# Fitting a nanobody to a bacterial DUF5615 protein

The surface this nanobody covers is mostly helical, with loops along its edges. It belongs to a bacterial DUF5615 domain-containing protein, and it places a small hydrophobic patch beside a run of acidic and basic side chains.

Target sequence: MTIALYMDEQVPKPITTGLRQRGVDVLTVQEDNHTGVLDPILLDRATELGRVIFSQDDDFLTEAHRRQAEGINFAGVIYTHQRNVSIGDCVRDLEVIAKASNPEDCANCVYYLPL

Starting nanobody: EVQLVESGGGVVQPGGSLRLSCAASGFTLSDYPMYWYRQAAGIERELIASIHRNGRTFYVKSVKGRFTISRDNSENTMYLQMNSLRAEDTGLYYCAKTKGPYGYDDNYDEDENQYWGQGTLVTVSS

Predicted structure:
């Protein structure tokens, strides 16, 4: 069972394209018609869809940590600061997580890139 | 200059074991994430396992529990121990390193940002 991803609207398109070429199930905020939606609502939406959100936005990290502290369930967050990884390394690390993890490994967790 | 040399491939029966090696030169192997890929005839290369700077390992579902990646930093060599081999594991096995360091964003096409070895052939047949 592979992990399906939900891509924050600011994620560079080459990351999404690269993941799809590698057989990773990806849905973007834009394709889901949720552009401009606040981060907590997007995290709820990703959880409703059974998808782990990928973001380069510190606000998702802050919200995930708040939920962990308060015992609020979410499907998971994968986070990186844009300066810490190349686009290619990001695609490769996301492919690793998606193909090597079960949903229970990601639930209520934050993964940091680079791995 | 970066070089990767795979070895240890061969012919084995189903249920058998092989240990592959990836000897690295021109860089310190433990400073980078390293990957194993395989390629069956007529199919594109597929990721099978990775080992990262902190020693954390990942395996795709089809090999998890059967394959183990490791490294020996004194020999600058990565290994893939393959147990319980199946016919579908037949293929050419490659190790890979990205050309860019982790850290500052390089924003470039990742398909052109890897070094590969020549590969080592694994054949699982009765």
């Amino acid at each position: 069972m592979t992990i399906a991803l939900y891509m924050d609207e600011q994620v560079p398109k080459p990351i999404t394209t690269g993941l799809r070429q590698r057989g990773v199930d990806v849905l973007t905020v834009q394709e889901d018609n949720h552009t401009g939606v606040l981060d907590p609502i997007l995290l709820d939406r990703a959880t409703e869809l059974g998808r782990v959100i990928f973001s380069q936005d510190d606000d998702f990290l802050t919200e995930a940590h708040r939920r962990q502290a308060e015992g609020i369930n979410f499907a998971g967050v994968i986070y990186t600061h844009q300066r810490n990884v190349s686009i290619g390394d990001c695609v490769r690390d996301l492919e690793v997580i998606a193909k090597a993890s079960n949903p229970e490994d990601c639930a209520n967790c934050v993964y940091y890139l680079p791995l | 200059e970066v070089q990767l040399v795979e070895s240890g491939g061969g012919v084995v029966q189903p249920g058998g074991s092989l240990r592959l090696s990836c000897a690295a030169s021109g860089f310190t192997l433990s400073d980078y994430p390293m990957y194993w890929y395989r390629q069956a005839a007529g199919i594109e290369r597929e990721l099978i396992a990775s080992i990262h700077r902190n020693g954390r390992t990942f395996y795709v579902k089809s090999v998890k529990g059967r394959f183990t990646i490791s490294r020996d930093n004194s020999e600058n060599t990565m290994y893939l121990q393959m147990n319980s081999l199946r016919a579908e594991d037949t293929g050419l096995y490659y190790c890979a390193k990205t050309k860019g360091p982790y850290g500052y964003d390089d924003n470039y096409d990742e398909d052109e940002n890897q070094y590969w070895g020549q590969g080592t052939l694994v054949t699982v047949s009765s």

Residues are numbered sequentially along each chain, not by an antibody scheme. At the start, the binder's CDR2 loop lays H52 and F58 over the hydrophobic patch, formed by target V96, A100 and L115. In CDR1, Y35 leans on target R92, while framework residues L47 and V60 meet the same helix. From CDR3, Y102 hydrogen-bonds to target D93, and E110 forms a salt bridge with target R22.

Each step tries one substitution on the working design, the best so far. All structures and outcomes here are a computer model's view of the interface, not laboratory measurements.

## 1. What does F58->I do in CDR2?

Prediction: Computed binding drops sharply. Phenylalanine spans target V96, A100 and L115, but with isoleucine the binder cannot be placed reliably. Both are hydrophobic, so the ring's shape or reach probably matters. F58 stays.

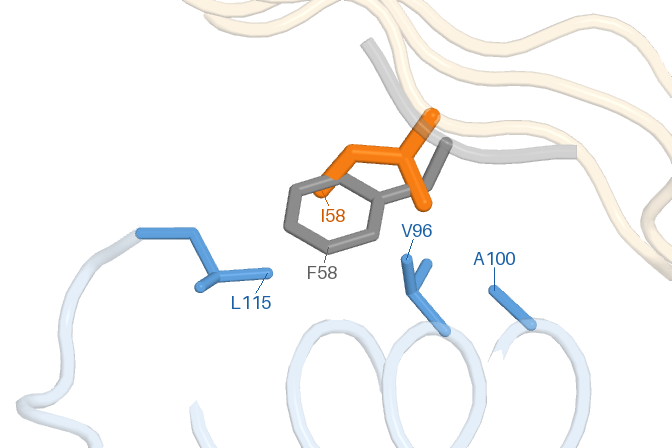
F58->I, with the old side chain in gray, the new one in orange, and target V96, A100 and L115 in blue. Throughout, dashed lines are the polar contacts of just the one model drawn; the discussion ignores those that don't recur across predictions.

## 2. How does F58->T compare?

Prediction: Again, computed binding goes far down. Threonine is small and partly polar, seemingly a poor cover for the patch that phenylalanine occupied. No convincing bound arrangement emerges, and the substitution is dropped.

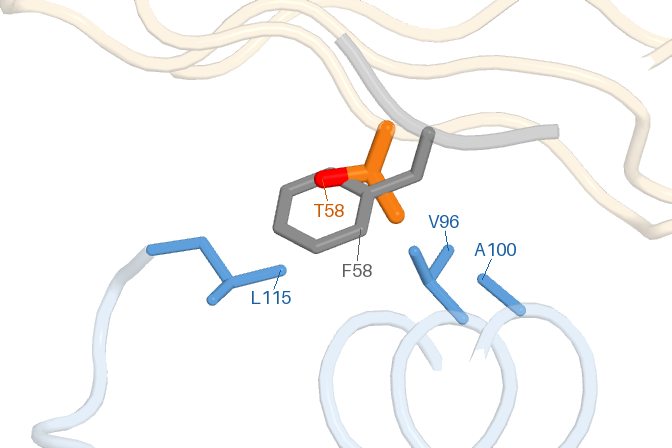
F58->T beside target V96, A100 and L115.

## 3. What happens with S50->F in CDR2?

Prediction: Computed binding falls steeply. Serine only grazes target V96, and phenylalanine leaves the binder's placement uncertain. There may be too little room here for a ring, and the working design keeps S50.

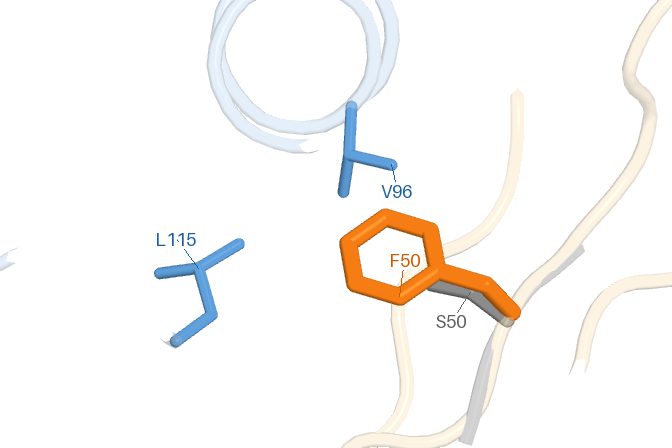
S50->F laid onto the earlier design's pose, with target V96 and L115.

## 4. What does Y102->N change in CDR3?

Prediction: Computed binding goes down. Tyrosine rests against target D89 and P114 and hydrogen-bonds to D93, whereas the shorter asparagine merely brushes N84. Binder Y37 and Y108 gain contacts with target R22 and G18, respectively, apparently without making up the difference. Y102 is retained.

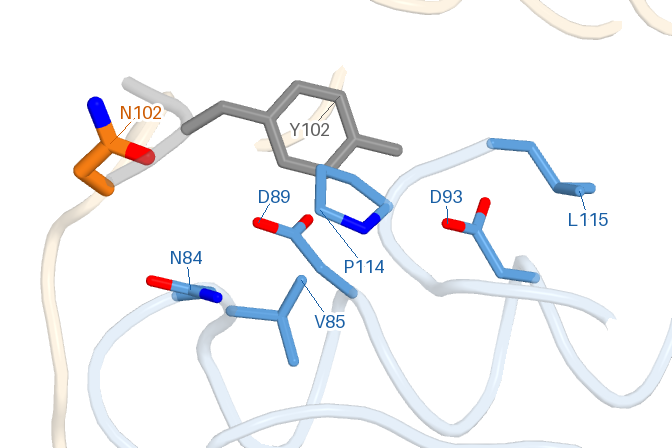
Y102->N among target N84, V85, D89, D93, P114 and L115.

## 5. How does CDR3 respond to G103->S?

Prediction: Computed binding declines, so glycine stays. It sits at the very edge of contact with target R83, N84 and V85, and serine yields no dependable placement. The loop may need glycine's small size or its backbone freedom.

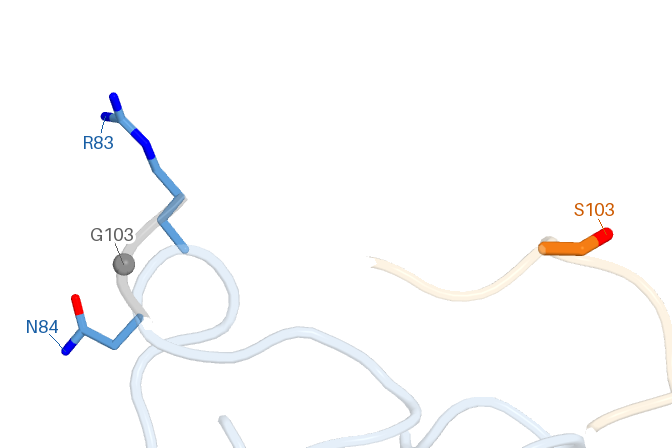
G103->S laid onto the earlier design's pose, near target R83 and N84.

## 6. What about Y104->L, one residue along?

Prediction: Computed binding holds about level. Neither side chain keeps a consistent hold on the target, which may explain the tolerance, although binder Y102 does lose its packing against target D89 and P114. The substitution is not carried forward.

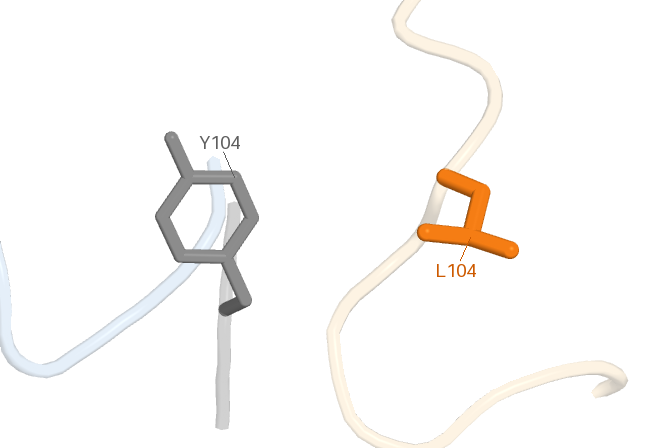
Y104->L, with the old binder laid onto the new pose and no target residue close enough to draw.

## 7. What does F58->Y do in CDR2?

Prediction: Computed binding goes up, and Y58 joins the working design. Tyrosine covers the same target trio of V96, A100 and L115, supporting the idea that this patch suits an aromatic ring. Elsewhere, binder Y37 gains a hydrogen bond to target R22, and binder Y108 settles against target G18. The added hydroxyl has no evident partner, so the local contacts do not explain the gain.

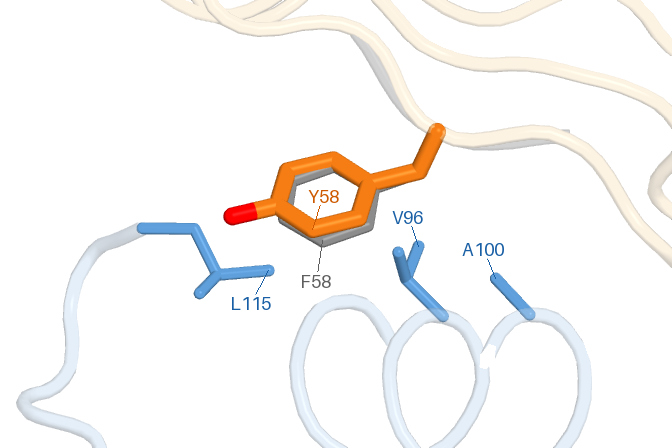
F58->Y against target V96, A100 and L115.

## 8. What follows from T98->S in CDR3?

Prediction: The result is lower computed binding. Threonine lies against target R92, while serine, one methyl group smaller, only skims R92 and D89. That methyl probably supplies useful packing. Binder Y37 also loses its hydrogen bond to target R22, and T98 is kept.

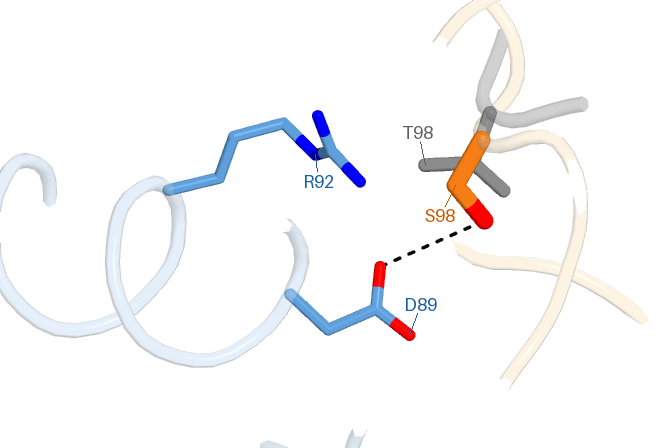
T98->S next to target D89 and R92.

## 9. How does G103->Y play out in CDR3?

Prediction: Computed binding goes down a long way. Glycine's light contact along target R83 to S86 gives way to a glancing touch on I87, suggesting that the ring finds no pocket. Binder E110 gains a salt bridge to target R92, while binder Y108 loses a hydrogen bond to target R22. Glycine remains.

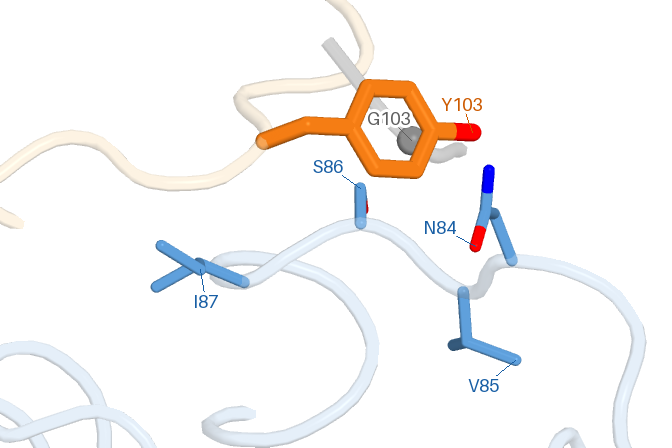
G103->Y, with the old binder laid onto the new pose, near target N84, V85, S86 and I87.

## 10. What does H52->Y change in CDR2?

Prediction: Computed binding rises, and Y52 is carried forward. Histidine contacts target L115; tyrosine keeps that contact while also pressing against D93 and hydrogen-bonding to it. Its longer reach seems to link the hydrophobic patch to the neighboring acid.

In CDR3, the backbones of G103 and D105 gain hydrogen bonds to target D89 and S86, respectively. Meanwhile, binder Y37 and Y108 lose their bonds to target R22, and binder K61 leaves target N102.

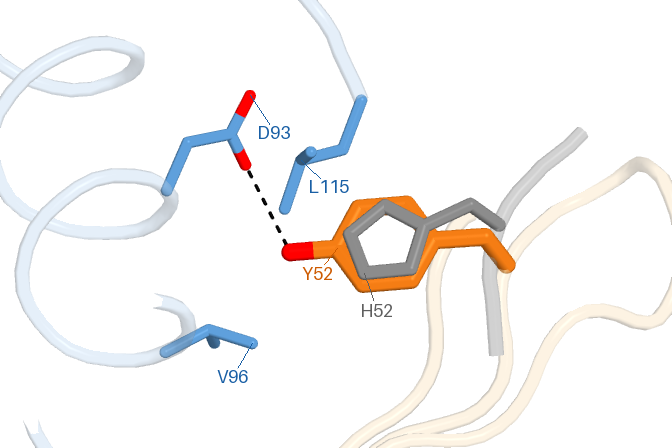
H52->Y with target D93, V96 and L115.

## 11. How does T98->S fare alongside Y52?

Prediction: This time computed binding falls heavily. Serine again trades threonine's packing on target R92 for faint contact with R92 and D89. Binder Q114 reaches R92, but binder Y102 slips off target D89 and P114, and G103 loses its backbone bond to D89. T98, which may help position the whole loop, stays.

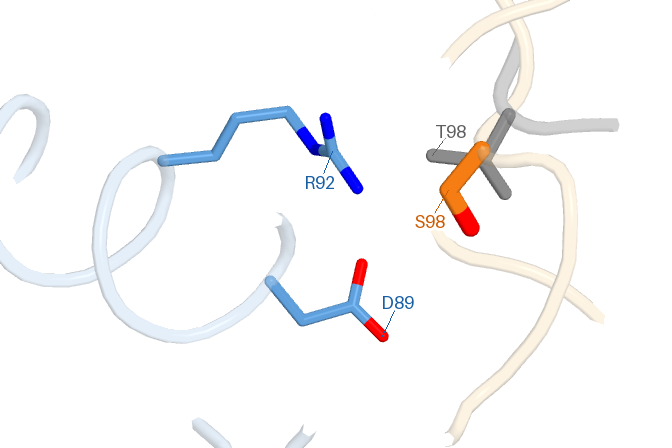
T98->S beside target D89 and R92.

## 12. What is the effect of Y102->F in CDR3?

Prediction: There is a large drop in computed binding, so Y102 remains. Tyrosine sits against target D89 and P114, but phenylalanine makes no lasting contact, and the loop's backbone bonds to target D89 and S86 vanish. The hydroxyl appears important, though its earlier bond to target D93 is not evident in this working design, leaving the reason uncertain.

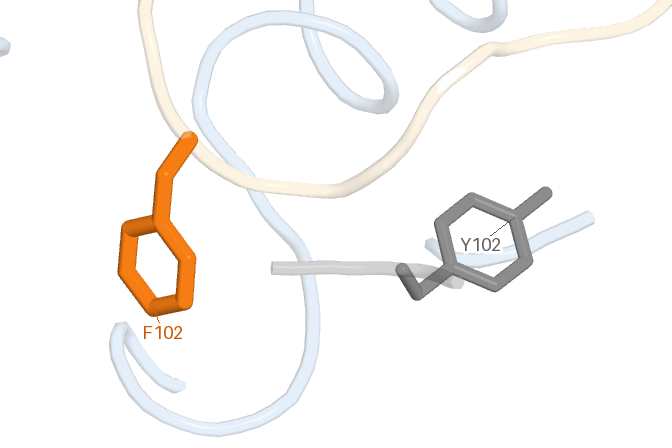
Y102->F, with the old binder laid onto the new pose and no target residue near enough to show.

## 13. What does G103->E do to the same loop?

Prediction: Computed binding plunges. Glycine's backbone bond to target D89 is replaced by marginal contact with S86 and I87. The binder shifts, losing its Y102 packing and its D105 backbone bond. Repulsion from target D89 might contribute, but neutral serine and tyrosine also fared poorly, pointing to size or backbone geometry. G103 is kept.

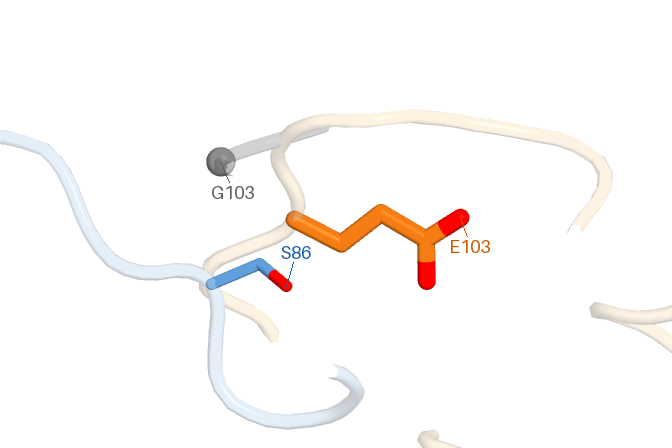
G103->E, with the old binder laid onto the new pose, beside target S86.

## 14. How does Y52->K behave in CDR2?

Prediction: Computed binding goes down markedly. Lysine forms a salt bridge with target D93 and still meets L115, but lacks tyrosine's packing against D93. Binder D105 also loses a salt bridge to target R92. An opposite charge seems no replacement for the ring's fit, and Y52 stays.

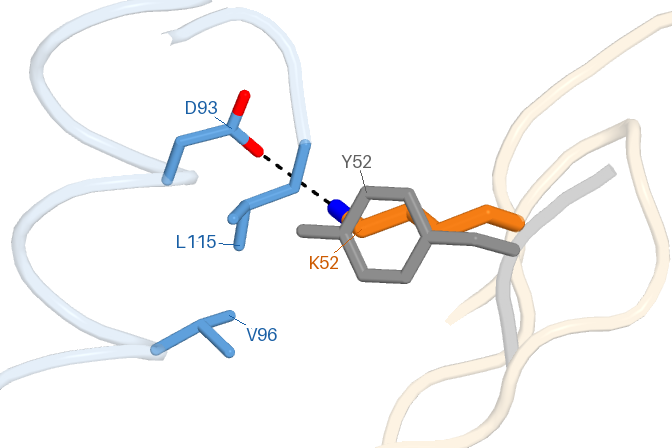
Y52->K with target D93, V96 and L115.

## 15. What comes of E110->R in CDR3?

Prediction: Computed binding goes up, and R110 is adopted. Glutamate forms a salt bridge with target R22 but also sits near the like-charged E95. Arginine gives up the bridge and scarcely reaches R22. Binder N113 and Q114 now engage target R92, and binder K61 returns to target N102, while binder Y108 loses contact with target V91. Relief of the repulsion, together with the new contacts, may outweigh the losses.

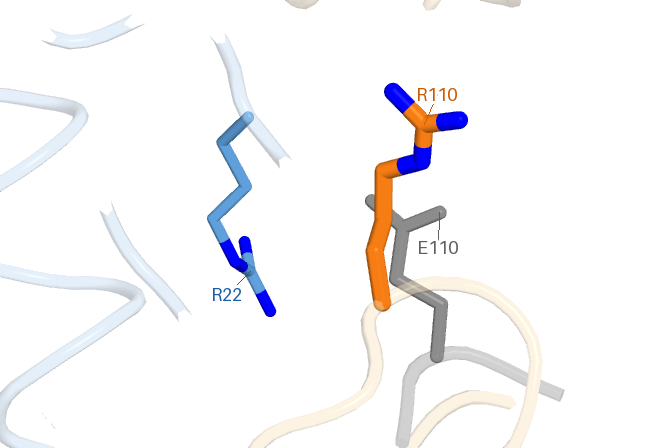
E110->R near target R22.

## What does this target want from a binder?

The best design overall carries H52->Y/F58->Y/E110->R. Its computed binding is far above that of the start, and its interface is predicted with confidence.

Final nanobody: EVQLVESGGGVVQPGGSLRLSCAASGFTLSDYPMYWYRQAAGIERELIASIYRNGRTYYVKSVKGRFTISRDNSENTMYLQMNSLRAEDTGLYYCAKTKGPYGYDDNYDRDENQYWGQGTLVTVSS

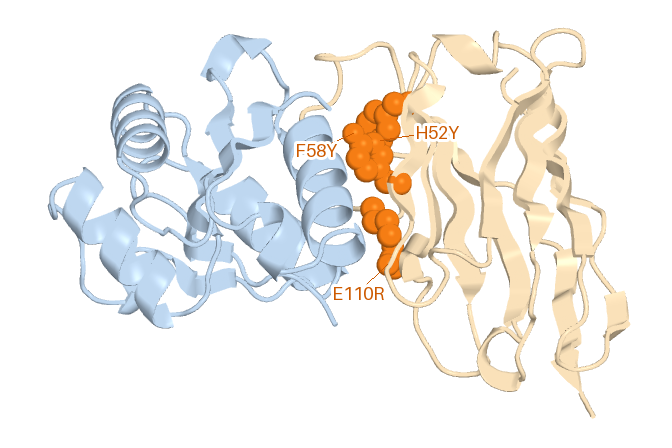
The final complex, with the target in pale blue, the binder in pale orange, and the side chains from H52->Y/F58->Y/E110->R as orange spheres.

The predictions favor aromatic cover for the hydrophobic patch: tyrosine at binder position 58 over target V96, A100 and L115, and another at 52 linking L115 to D93. Framework residues L47, V60 and K61 extend the interface alongside them.

In CDR3, they favor threonine at 98 against target R92, tyrosine at 102 against target D89, D93 and P114, and glycine at 103, whose backbone bonds to D89. Target R92 is a hub, also engaged by binder Y35, D105, N113 and Q114. At binder position 110, arginine is preferred to a glutamate lying near target E95.

The changes to avoid, by these predictions, are small nonaromatic residues at binder position 58, a bulky ring at 50, lysine at 52, trimming T98 or Y102, and adding a side chain at 103. A salt bridge alone is a poor guide on this surface, where packing and neighboring charges appear to count as well.